# Editing a nanobody against an Aha1-like domain

The nanobody covered a largely helical surface of its target, where aromatic and other nonpolar side chains lay beside polar groups and acidic residues. That target was an Activator of Hsp90 ATPase homologue 1/2-like C-terminal domain-containing protein from Actinomycetes. All structures here were modeled, and every verdict on binding was a prediction calculated from them rather than a measurement.

Target sequence: MDLRCEPPRLLKVSWLYGEDPGFSEVEVRLSSQDGGTLLELRHTAEVPPEMWSGYGPGAVGVGWDLAFLGLGLHLSGAPQIDENTFHRTDEGRRFITAACRAWGRAHEAAGGPPDQVAATVANTITFYAPEGEPV

Starting nanobody sequence: QVQLVESGGALVQPGGSLRLSCAASGFISGILLLRWYRQAPGKEREWVAGMSVVGGTTSYEDSVKGRFTISRDDARNTVYLQMNSLKPEDTAVYYCNVYRWNSYWGQGTQVTVSS

The predicted pose of the binder on its target:
């Protein structure tokens, strides 16, 4: 659902997960910066308790990081990544691991307890970059 | 292509116990959460318990905490809900749920707590 649109600078939409009830919105804002364009994405949502305790912000956050990697490749005319195999490449594993750790640092900076943060980072790395083929 | 089949629902007296099972087939890679929901007659479906697939971290709705336990057996591709100290207000159809950005649901199994 498109809640607000002010082209070319602002788009705000509902971003609901399947049949689960709750609040989820994505706001995308574009602005000029240093001769280029700054894209800001804010995703605000009610998070299931087991999602937060198990994965922290990284479950959703790494998904957005991968989407932005894809956007960057598209805009530069580069070949797209294969979502099913990227995590098995050295480049993919490095990207995913760095993204997971960055979300852990953001979680800790926002007050997340260090032991909880560390566990959620490990879980998101396992989720996005599993060893071997998922069955 | 995920198929979920719940079983174990029954009529039980207050204070009794039941174990619900949810057998999964046709696996989808990238599953994040395993969950149980319930729906009493005339009410909305409500979350009961959940666990993260990675790390096995569990969470429970306050009214069942200490009485219900979610668990799984990876070898059998099965999720369980152990329900102890059952009360009449636990009467509902219980649904297994698998979450991977979208929810996948089973058909439900009836639990009735009555004397």
């Amino acid at each position: 659902m498109d809640l607000r649109c002010e082209p070319p600078r602002l788009l705000k939409v509902s971003w609901l997960y399947g049949e689960d009830p709750g609040f989820s919105e994505v706001e995308v804002r574009l602005s000029s910066q240093d001769g280029g364009t700054l894209l800001e994405l804010r995703h605000t949502a009610e998070v299931p308790p087991e999602m937060w305790s198990g994965y922290g912000p990284g479950a959703v956050g790494v998904g957005w990081d991968l989407a932005f990697l894809g956007l960057g490749l598209h805009l530069s005319g580069a070949p797209q990544i294969d979502e099913n195999t990227f995590h098995r490449t050295d480049e993919g594993r490095r990207f995913i691991t760095a993204a997971c750790r960055a979300w852990g640092r953001a979680h800790e900076a926002a007050g997340g307890p260090p032991d909880q943060v560390a566990a959620t980072v490990a879980n998101t790395i396992t989720f996005y970059a599993p060893e071997g083929e998922p069955v | 292509q995920v198929q979920l089949v719940e079983s174990g629902g029954a009529l039980v007296q207050p204070g009794g116990s039941l174990r619900l099972s949810c057998a999964a087939s046709g696996f989808i890679s990238g599953i994040l959460l395993l969950r149980w929901y319930r729906q009493a007659p005339g009410k909305e479906r409500e979350w009961v318990a959940g666990m993260s697939v990675v790390g096995g971290t569990t969470s429970y709705e306050d009214s069942v905490k200490g009485r219900f336990t979610i668990s799984r057996d990876d070898a059998r591709n099965t999720v369980y809900l152990q329900m102890n100290s059952l009360k009449p207000e636990d009467t509902a159809v219980y649904y297994c749920n698998v979450y991977r950005w979208n929810s996948y649901w089973g058909q439900g199994t009836q639990v009735t707590v009555s004397s």

Residues were numbered sequentially along each chain, without an antibody numbering scheme. All three binding loops of the nanobody, CDR1 to CDR3, met the target. Binder L32 and V54 lay against target Y55 and F127, binder Y99 against target Y17 and M51, and binder W101 against target A59 and V60. Binder R35 formed a salt bridge with target D20.

Each mutant was made from, and compared with, the best design so far, called the template. The starting nanobody was the first template.

## 1. S52V and Y99I

Predicted binding was far weaker with S52V and Y99I. In the template, S52 in CDR2 rested on target Y55, and Y99 in CDR3 on target Y17 and M51. Both edits introduced branched aliphatic side chains, replacing a small polar group and an aromatic ring. The mutant could not be placed reliably on the target, so its contacts were unknown, and neither edit could be singled out. Both were discarded.

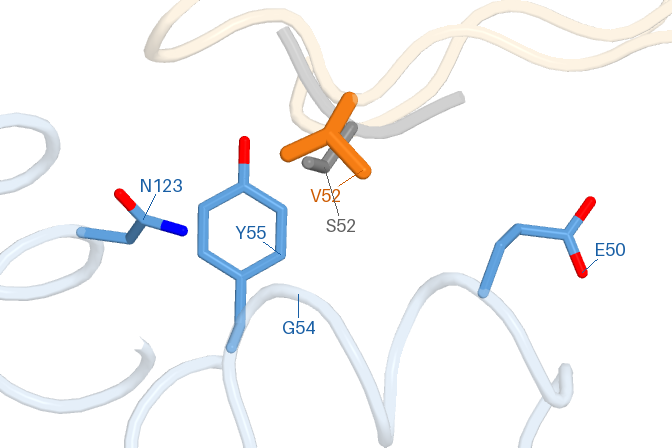
S52V beside target E50, G54, Y55 and N123, with the old side chain in gray, the new one in orange and target residues in blue. In every panel, a dashed line is a polar contact in that particular model; the discussion ignores those that don't recur across predictions.

## 2. L32F and Y99F

The pair L32F and Y99F was strongly disfavored by the calculation. L32 in CDR1 had nestled among target M51, Y55 and F127, with a backbone hydrogen bond to Y55. Phenylalanine added bulk there, while at binder position 99 it removed only a hydroxyl. Crowding or the missing polar group might have been responsible, but no dependable model emerged to distinguish them. The template was unchanged.

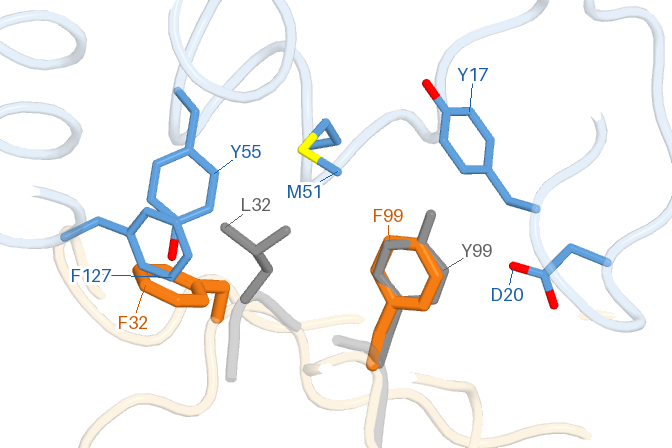
L32F and Y99F laid onto the template's pose, near target Y17, D20, M51, Y55 and F127.

## 3. T57N

T57N was predicted to improve binding. T57 in CDR2 had touched target S53, and the asparagine reached both S53 and G54 of the target. Its longer side chain, ending in a polar amide, may have fitted these small residues better than the branched threonine did. Elsewhere, binder F27 lost its contact with target V135, which suggested that this contact was dispensable. The mutant became the template.

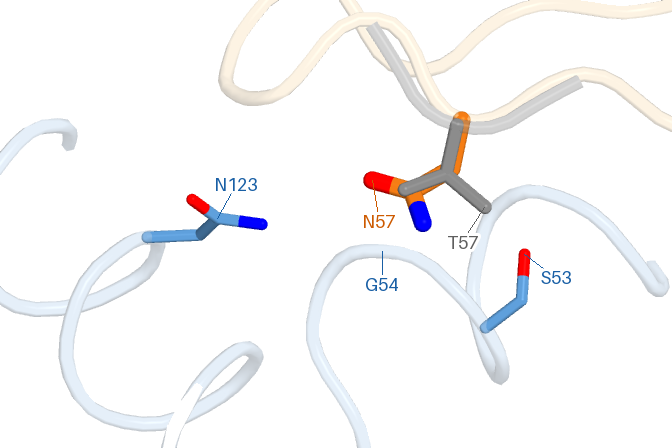
T57N with target S53, G54 and N123.

## 4. Y99R

On its own, Y99R was predicted to impair binding severely. The CDR3 tyrosine had lain against target Y17 and M51, whose aromatic and sulfur-containing side chains are natural partners for a ring. Arginine offered a flexible, charged chain instead, and the mutant found no convincing position on the target. Loss of the ring's packing was a plausible cause, and the template kept Y99.

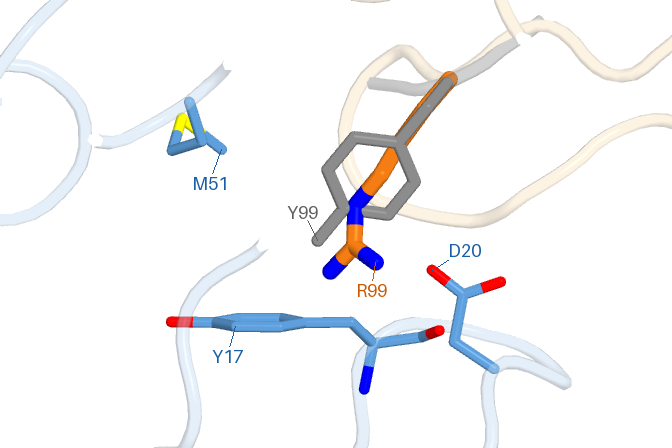
Y99R superimposed on the template's pose, with target Y17, D20 and M51.

## 5. L33W

L33W made predicted binding much weaker. L33 in CDR1 had fitted against target P48, E50 and M51. Tryptophan is also hydrophobic, but its rigid double ring needs considerably more room. The site was probably too tight for it, although the modeled complex was too uncertain to show a clash. Leucine stayed.

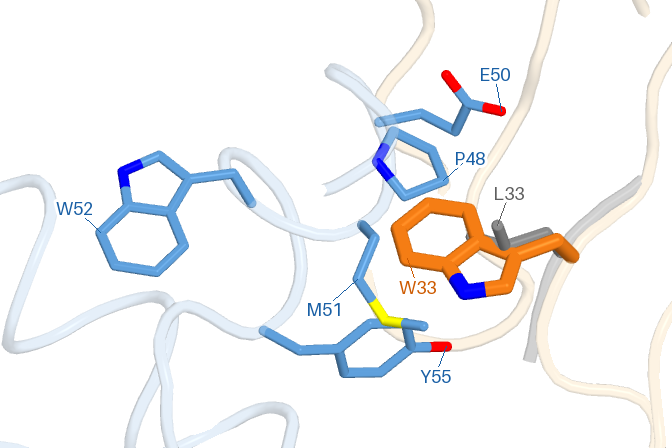
L33W laid onto the template's pose, among target P48, E50, M51, W52 and Y55.

## 6. G30I and S52P

The calculation heavily disfavored G30I combined with S52P. G30 in CDR1 had only grazed target F127, while S52 in CDR2 sat against target Y55. Replacing glycine and introducing proline both restrict the shapes a backbone can take, so the edits may have disturbed the two loops. No reliable binding arrangement was found, and this mutant was set aside.

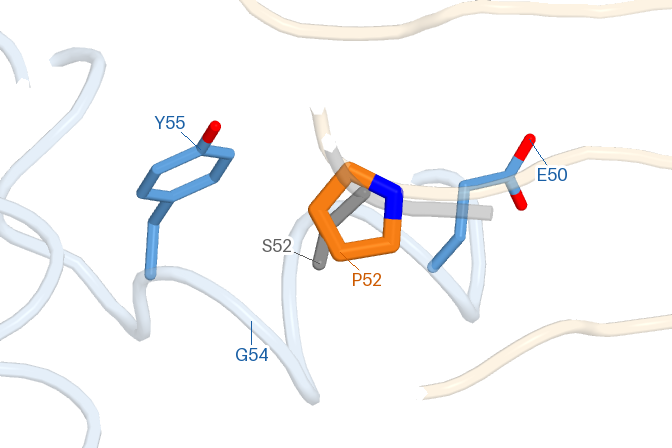
S52P with target E50, G54 and Y55.

## 7. G30I and V54L

With G30I and V54L, predicted binding was far weaker. V54 in CDR2 had contacted target Y55, N123, T126 and F127 and made a backbone hydrogen bond to Y55. Binder G30 also lay near target F127, so both edits added nonpolar bulk around the same patch. Whether that bulk caused crowding could not be read from the uncertain model. The template still carried only T57N.

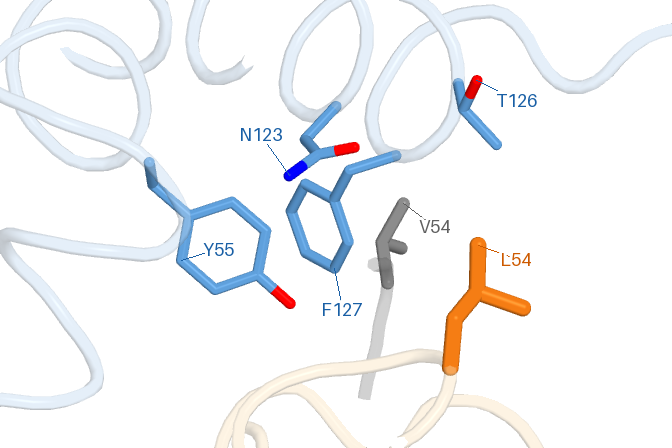
V54L overlaid on the template's pose, with target Y55, N123, T126 and F127.

## 8. G30I, S52P and V54L

Together, G30I, S52P and V54L were favored by the calculation. In CDR1, I30 settled against target T126 and F127, where glycine had offered almost nothing. In CDR2, P52 kept the serine's contact with target Y55 and added target E50 and G54. Binder L54 retained the valine's partners and gained a backbone hydrogen bond to target N123.

The changes spread beyond the edited sites. New backbone hydrogen bonds joined binder G55 to target N123 and binder N57 to target S53, and binder Y37 formed a hydrogen bond with target D20. Packing was lost between binder L33 and target P48, binder N57 and target G54, and binder S59 and target E50.

Mutants 6 and 7 had each lacked one of these edits and fared much worse, so the effects depended on context. One interpretation was that proline shaped CDR2 in a way that suited leucine, and that each needed the other. The pair was never tried without G30I, leaving that edit's contribution unresolved. All three entered the template alongside T57N.

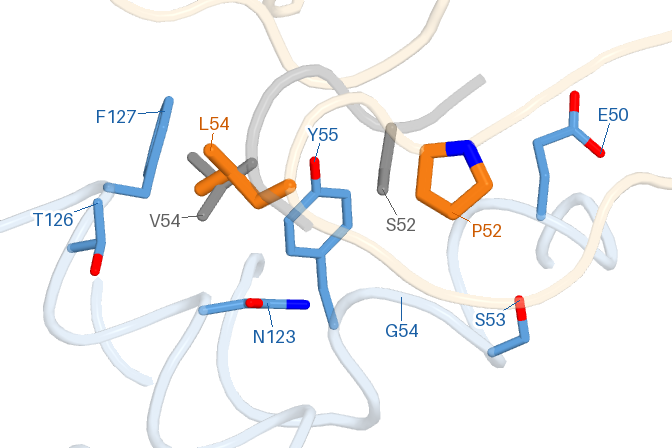
V54L and S52P with target E50, S53, G54, Y55, N123, T126 and F127.

## 9. L54V, Y99I and R100L

The edits L54V, Y99I and R100L were predicted to impair binding greatly. In the new template, L54 in CDR2 lay against target Y55, N123, T126 and F127. In CDR3, Y99 touched target M51 and R100 touched target F127. Restoring valine recreated the combination disfavored in mutant 6, but the loss of a ring and a charge from CDR3 could also have mattered. The mutant had no trustworthy placement and was dropped.

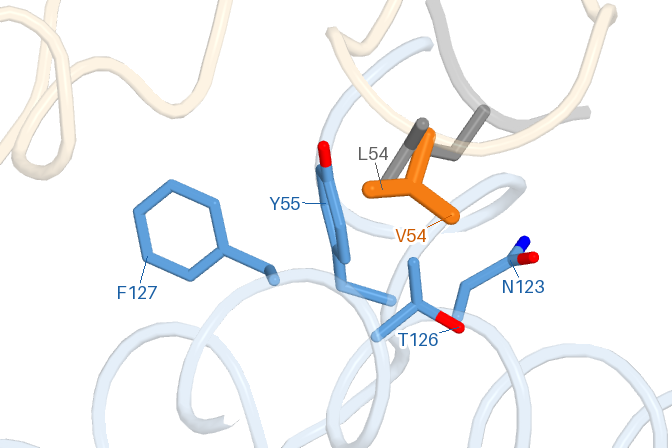
L54V with target Y55, N123, T126 and F127.

## 10. L32S, G55E and G56M

Much weaker predicted binding followed L32S, G55E and G56M. Serine removed most of the nonpolar side chain with which binder L32 had met target M51, Y55 and F127. In CDR2, G55 had made a backbone hydrogen bond to target N123, and G56 had brushed target S53 and G54. Glycines often permit tight turns, so larger residues may have distorted this loop. Without a credible complex, these explanations remained guesses, and none of the edits was kept.

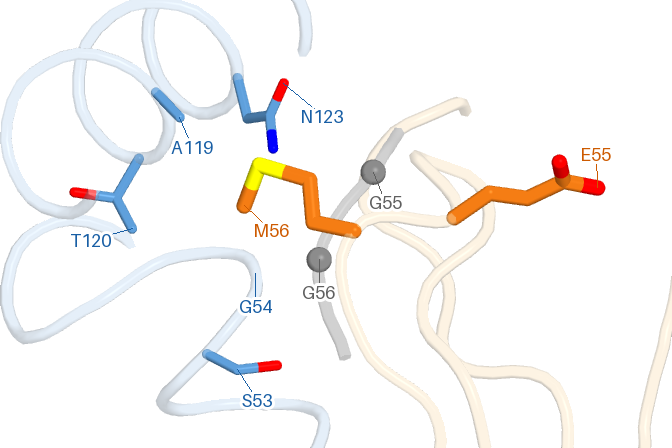
G56M and G55E laid onto the template's pose, near target S53, G54, A119, T120 and N123.

## 11. N57Q and Y99G

N57Q with Y99G was strongly disfavored by the calculation. N57 in CDR2 had rested on target S53 and shared a backbone hydrogen bond with it. Glutamine preserved the amide on a longer arm, whereas glycine removed the whole CDR3 side chain that had met target M51. The second edit was chemically more drastic, but the two were not separated and the new contacts could not be assigned. The template stood.

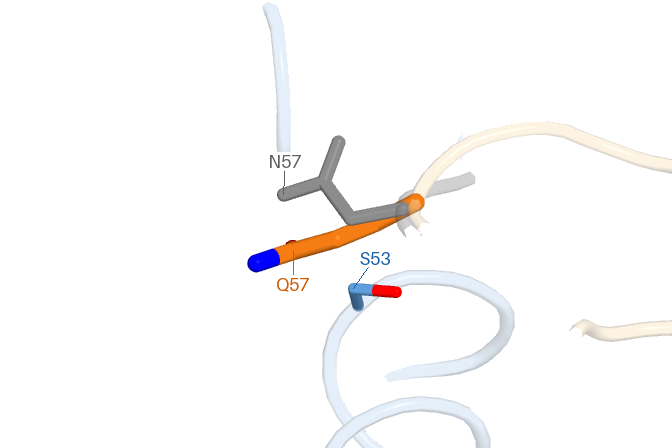
N57Q superimposed on the template's pose, beside target S53.

## 12. L54V, Y99I and R100N

Predicted binding fell sharply with L54V, Y99I and R100N. As in mutant 9, the edits shortened binder L54 beside target Y55 and N123, took the ring away from target M51 and replaced the arginine next to target F127. Again the model settled on no clear arrangement. Polar asparagine and nonpolar leucine at binder position 100 gave the same verdict, consistent with harm from the shared edits, a need for arginine, or both. The mutant was rejected.

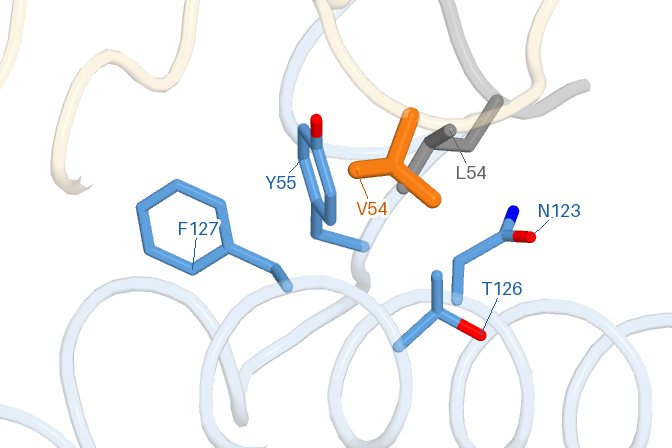
L54V beside target Y55, N123, T126 and F127.

## 13. G56K and N102D

G56K and N102D were predicted to impair binding substantially. Both sites lay at the fringe of the interface, with G56 in CDR2 skimming target S53 and G54, and N102 in CDR3 skimming target G18. Such light contacts did not explain so large a loss, and the mutant could not be positioned with confidence. Altered loop shape, or a new negative charge near target E19 and D20, might have contributed. Neither edit was retained.

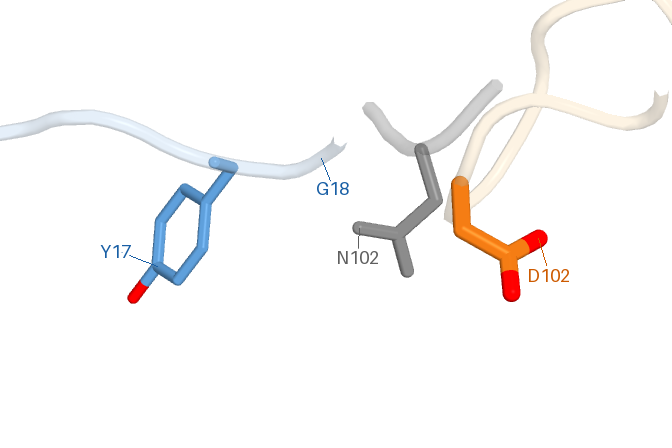
N102D overlaid on the template's pose, with target Y17 and G18.

## 14. I28T and V53S

Predicted binding was stronger with I28T and V53S. I28 in CDR1 had made no steady contact, and threonine only just reached target P134. In CDR2, binder S53 kept the backbone hydrogen bond that valine had made to target Y55. Meanwhile, binder L32 lost its packing on target M51, binder N57 its packing on target S53, and binder Y37 its hydrogen bond to target D20.

These contacts did not account for the gain. Both edits put smaller, polar side chains at positions that did little packing on the target, which may have suited exposure to water. They passed into the template together.

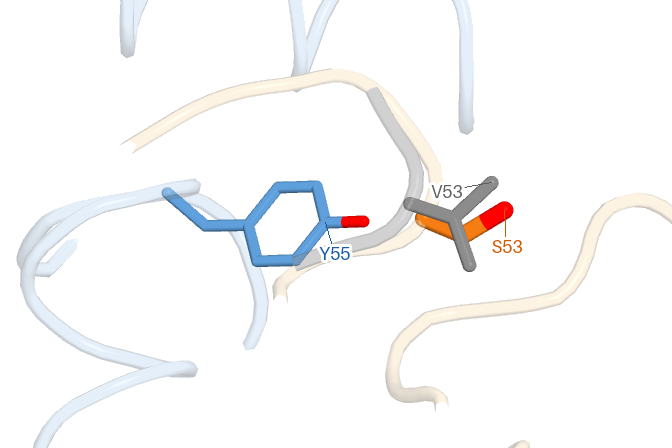
V53S with target Y55.

## 15. S29K and L32K

The calculation strongly disfavored S29K with L32K. In CDR1, S29 had lightly touched target P134, while L32 lay against target Y55 and F127 and made a backbone hydrogen bond to Y55. Burying a lysine's charge beside those rings would probably have been costly, though no reliable structure showed this and S29K could have played a part. The template kept both original residues.

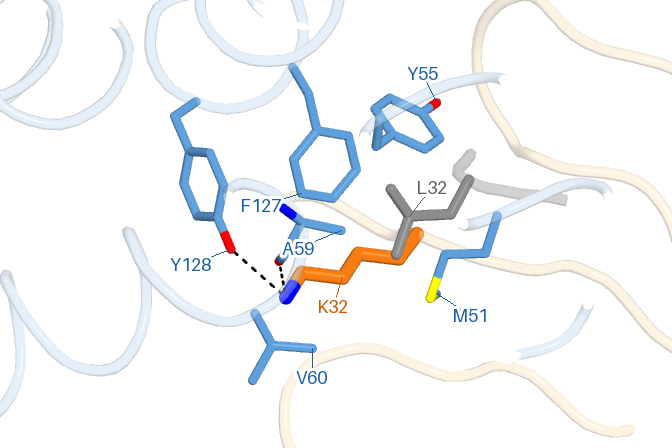
L32K among target M51, Y55, A59, V60, F127 and Y128.

## 16. P52H

The single edit P52H left predicted binding far weaker. The compact CDR2 proline had fitted against target E50, G54 and Y55. Histidine brought a larger, polar ring and released proline's constraint on the backbone. Either change could have upset the fit, and the mutant's placement was too uncertain to tell which. Proline was retained.

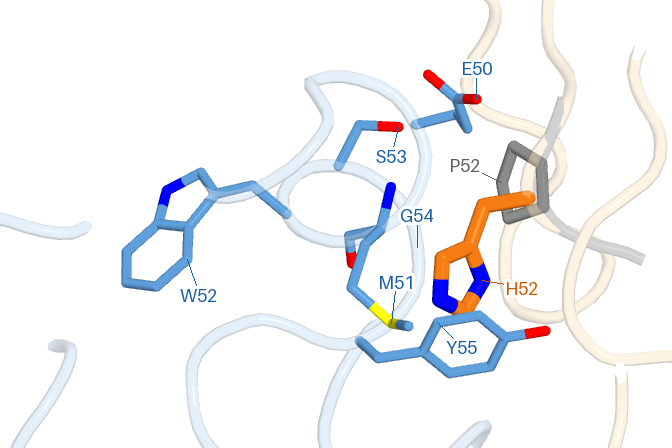
P52H laid onto the template's pose, with target E50, M51, W52, S53, G54 and Y55.

## 17. N57R and W101L

N57R and W101L together were predicted to impair binding severely. In CDR2, R57 preserved the asparagine's backbone hydrogen bond to target S53. In CDR3, W101 had spanned target A59, V60 and F127, but leucine made no lasting contact. The nanobody shifted, separating binder I30 from target P130 and breaking the backbone hydrogen bond between binder S53 and target Y55. Loss of the broad tryptophan ring was the likelier cause, although neither edit was tested alone. Both were discarded.

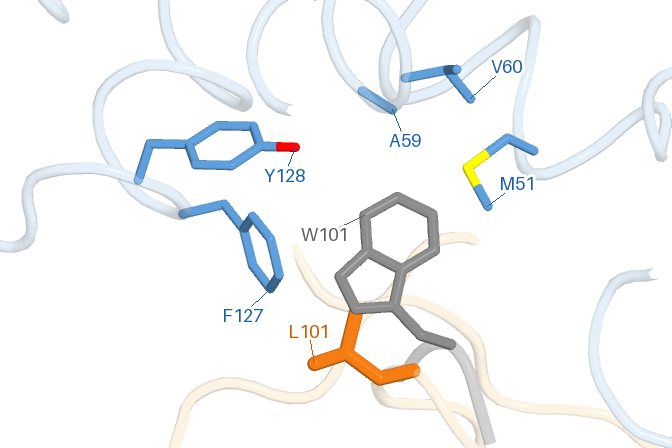
W101L with target M51, A59, V60, F127 and Y128.

## The final design

Mutant 14 was the best design overall, with far stronger predicted binding than the starting nanobody and a confidently modeled interface. It carried I28T, G30I, S52P, V53S, V54L and T57N.

Final nanobody sequence: QVQLVESGGALVQPGGSLRLSCAASGFTSIILLLRWYRQAPGKEREWVAGMPSLGGNTSYEDSVKGRFTISRDDARNTVYLQMNSLKPEDTAVYYCNVYRWNSYWGQGTQVTVSS

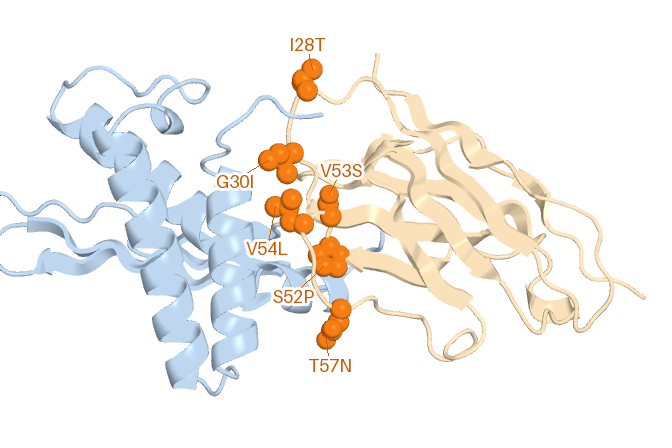
The whole final complex, with the target in pale blue, the binder in pale orange and side chains that differ from the start as orange spheres.

## What this target wanted from a binder

The predictions favored closely fitted nonpolar side chains around target Y55, T126 and F127, supplied by binder I30, L32, P52 and L54. Of these, I30, P52 and L54 were favored as a set, although two of their pairings were not. Backbone hydrogen bonds tied CDR2 to target S53, Y55 and N123. Asparagine was preferred to threonine at binder position 57, and small polar residues were jointly favored at binder positions 28 and 53.

The favored designs also kept two aromatic residues in CDR3, with Y99 finally against target Y17 and M51, and W101 against target A59, V60 and F127. Between them, binder R100 leaned on target F127. Binder L33 covered target E50 and M51, binder R35 and W47 also met E50, and binder S59 touched target P49.

The clearest edits to avoid, each disfavored alone, were Y99R, L33W and P52H. Every mutant that replaced binder L32, G55, G56, R100 or W101 was also disfavored, though always in company with other edits. Overall, the predictions favored keeping the CDR3 rings and CDR2 glycines, leaving the nonpolar contacts free of new charges, and adding modest bulk through edits that fitted together.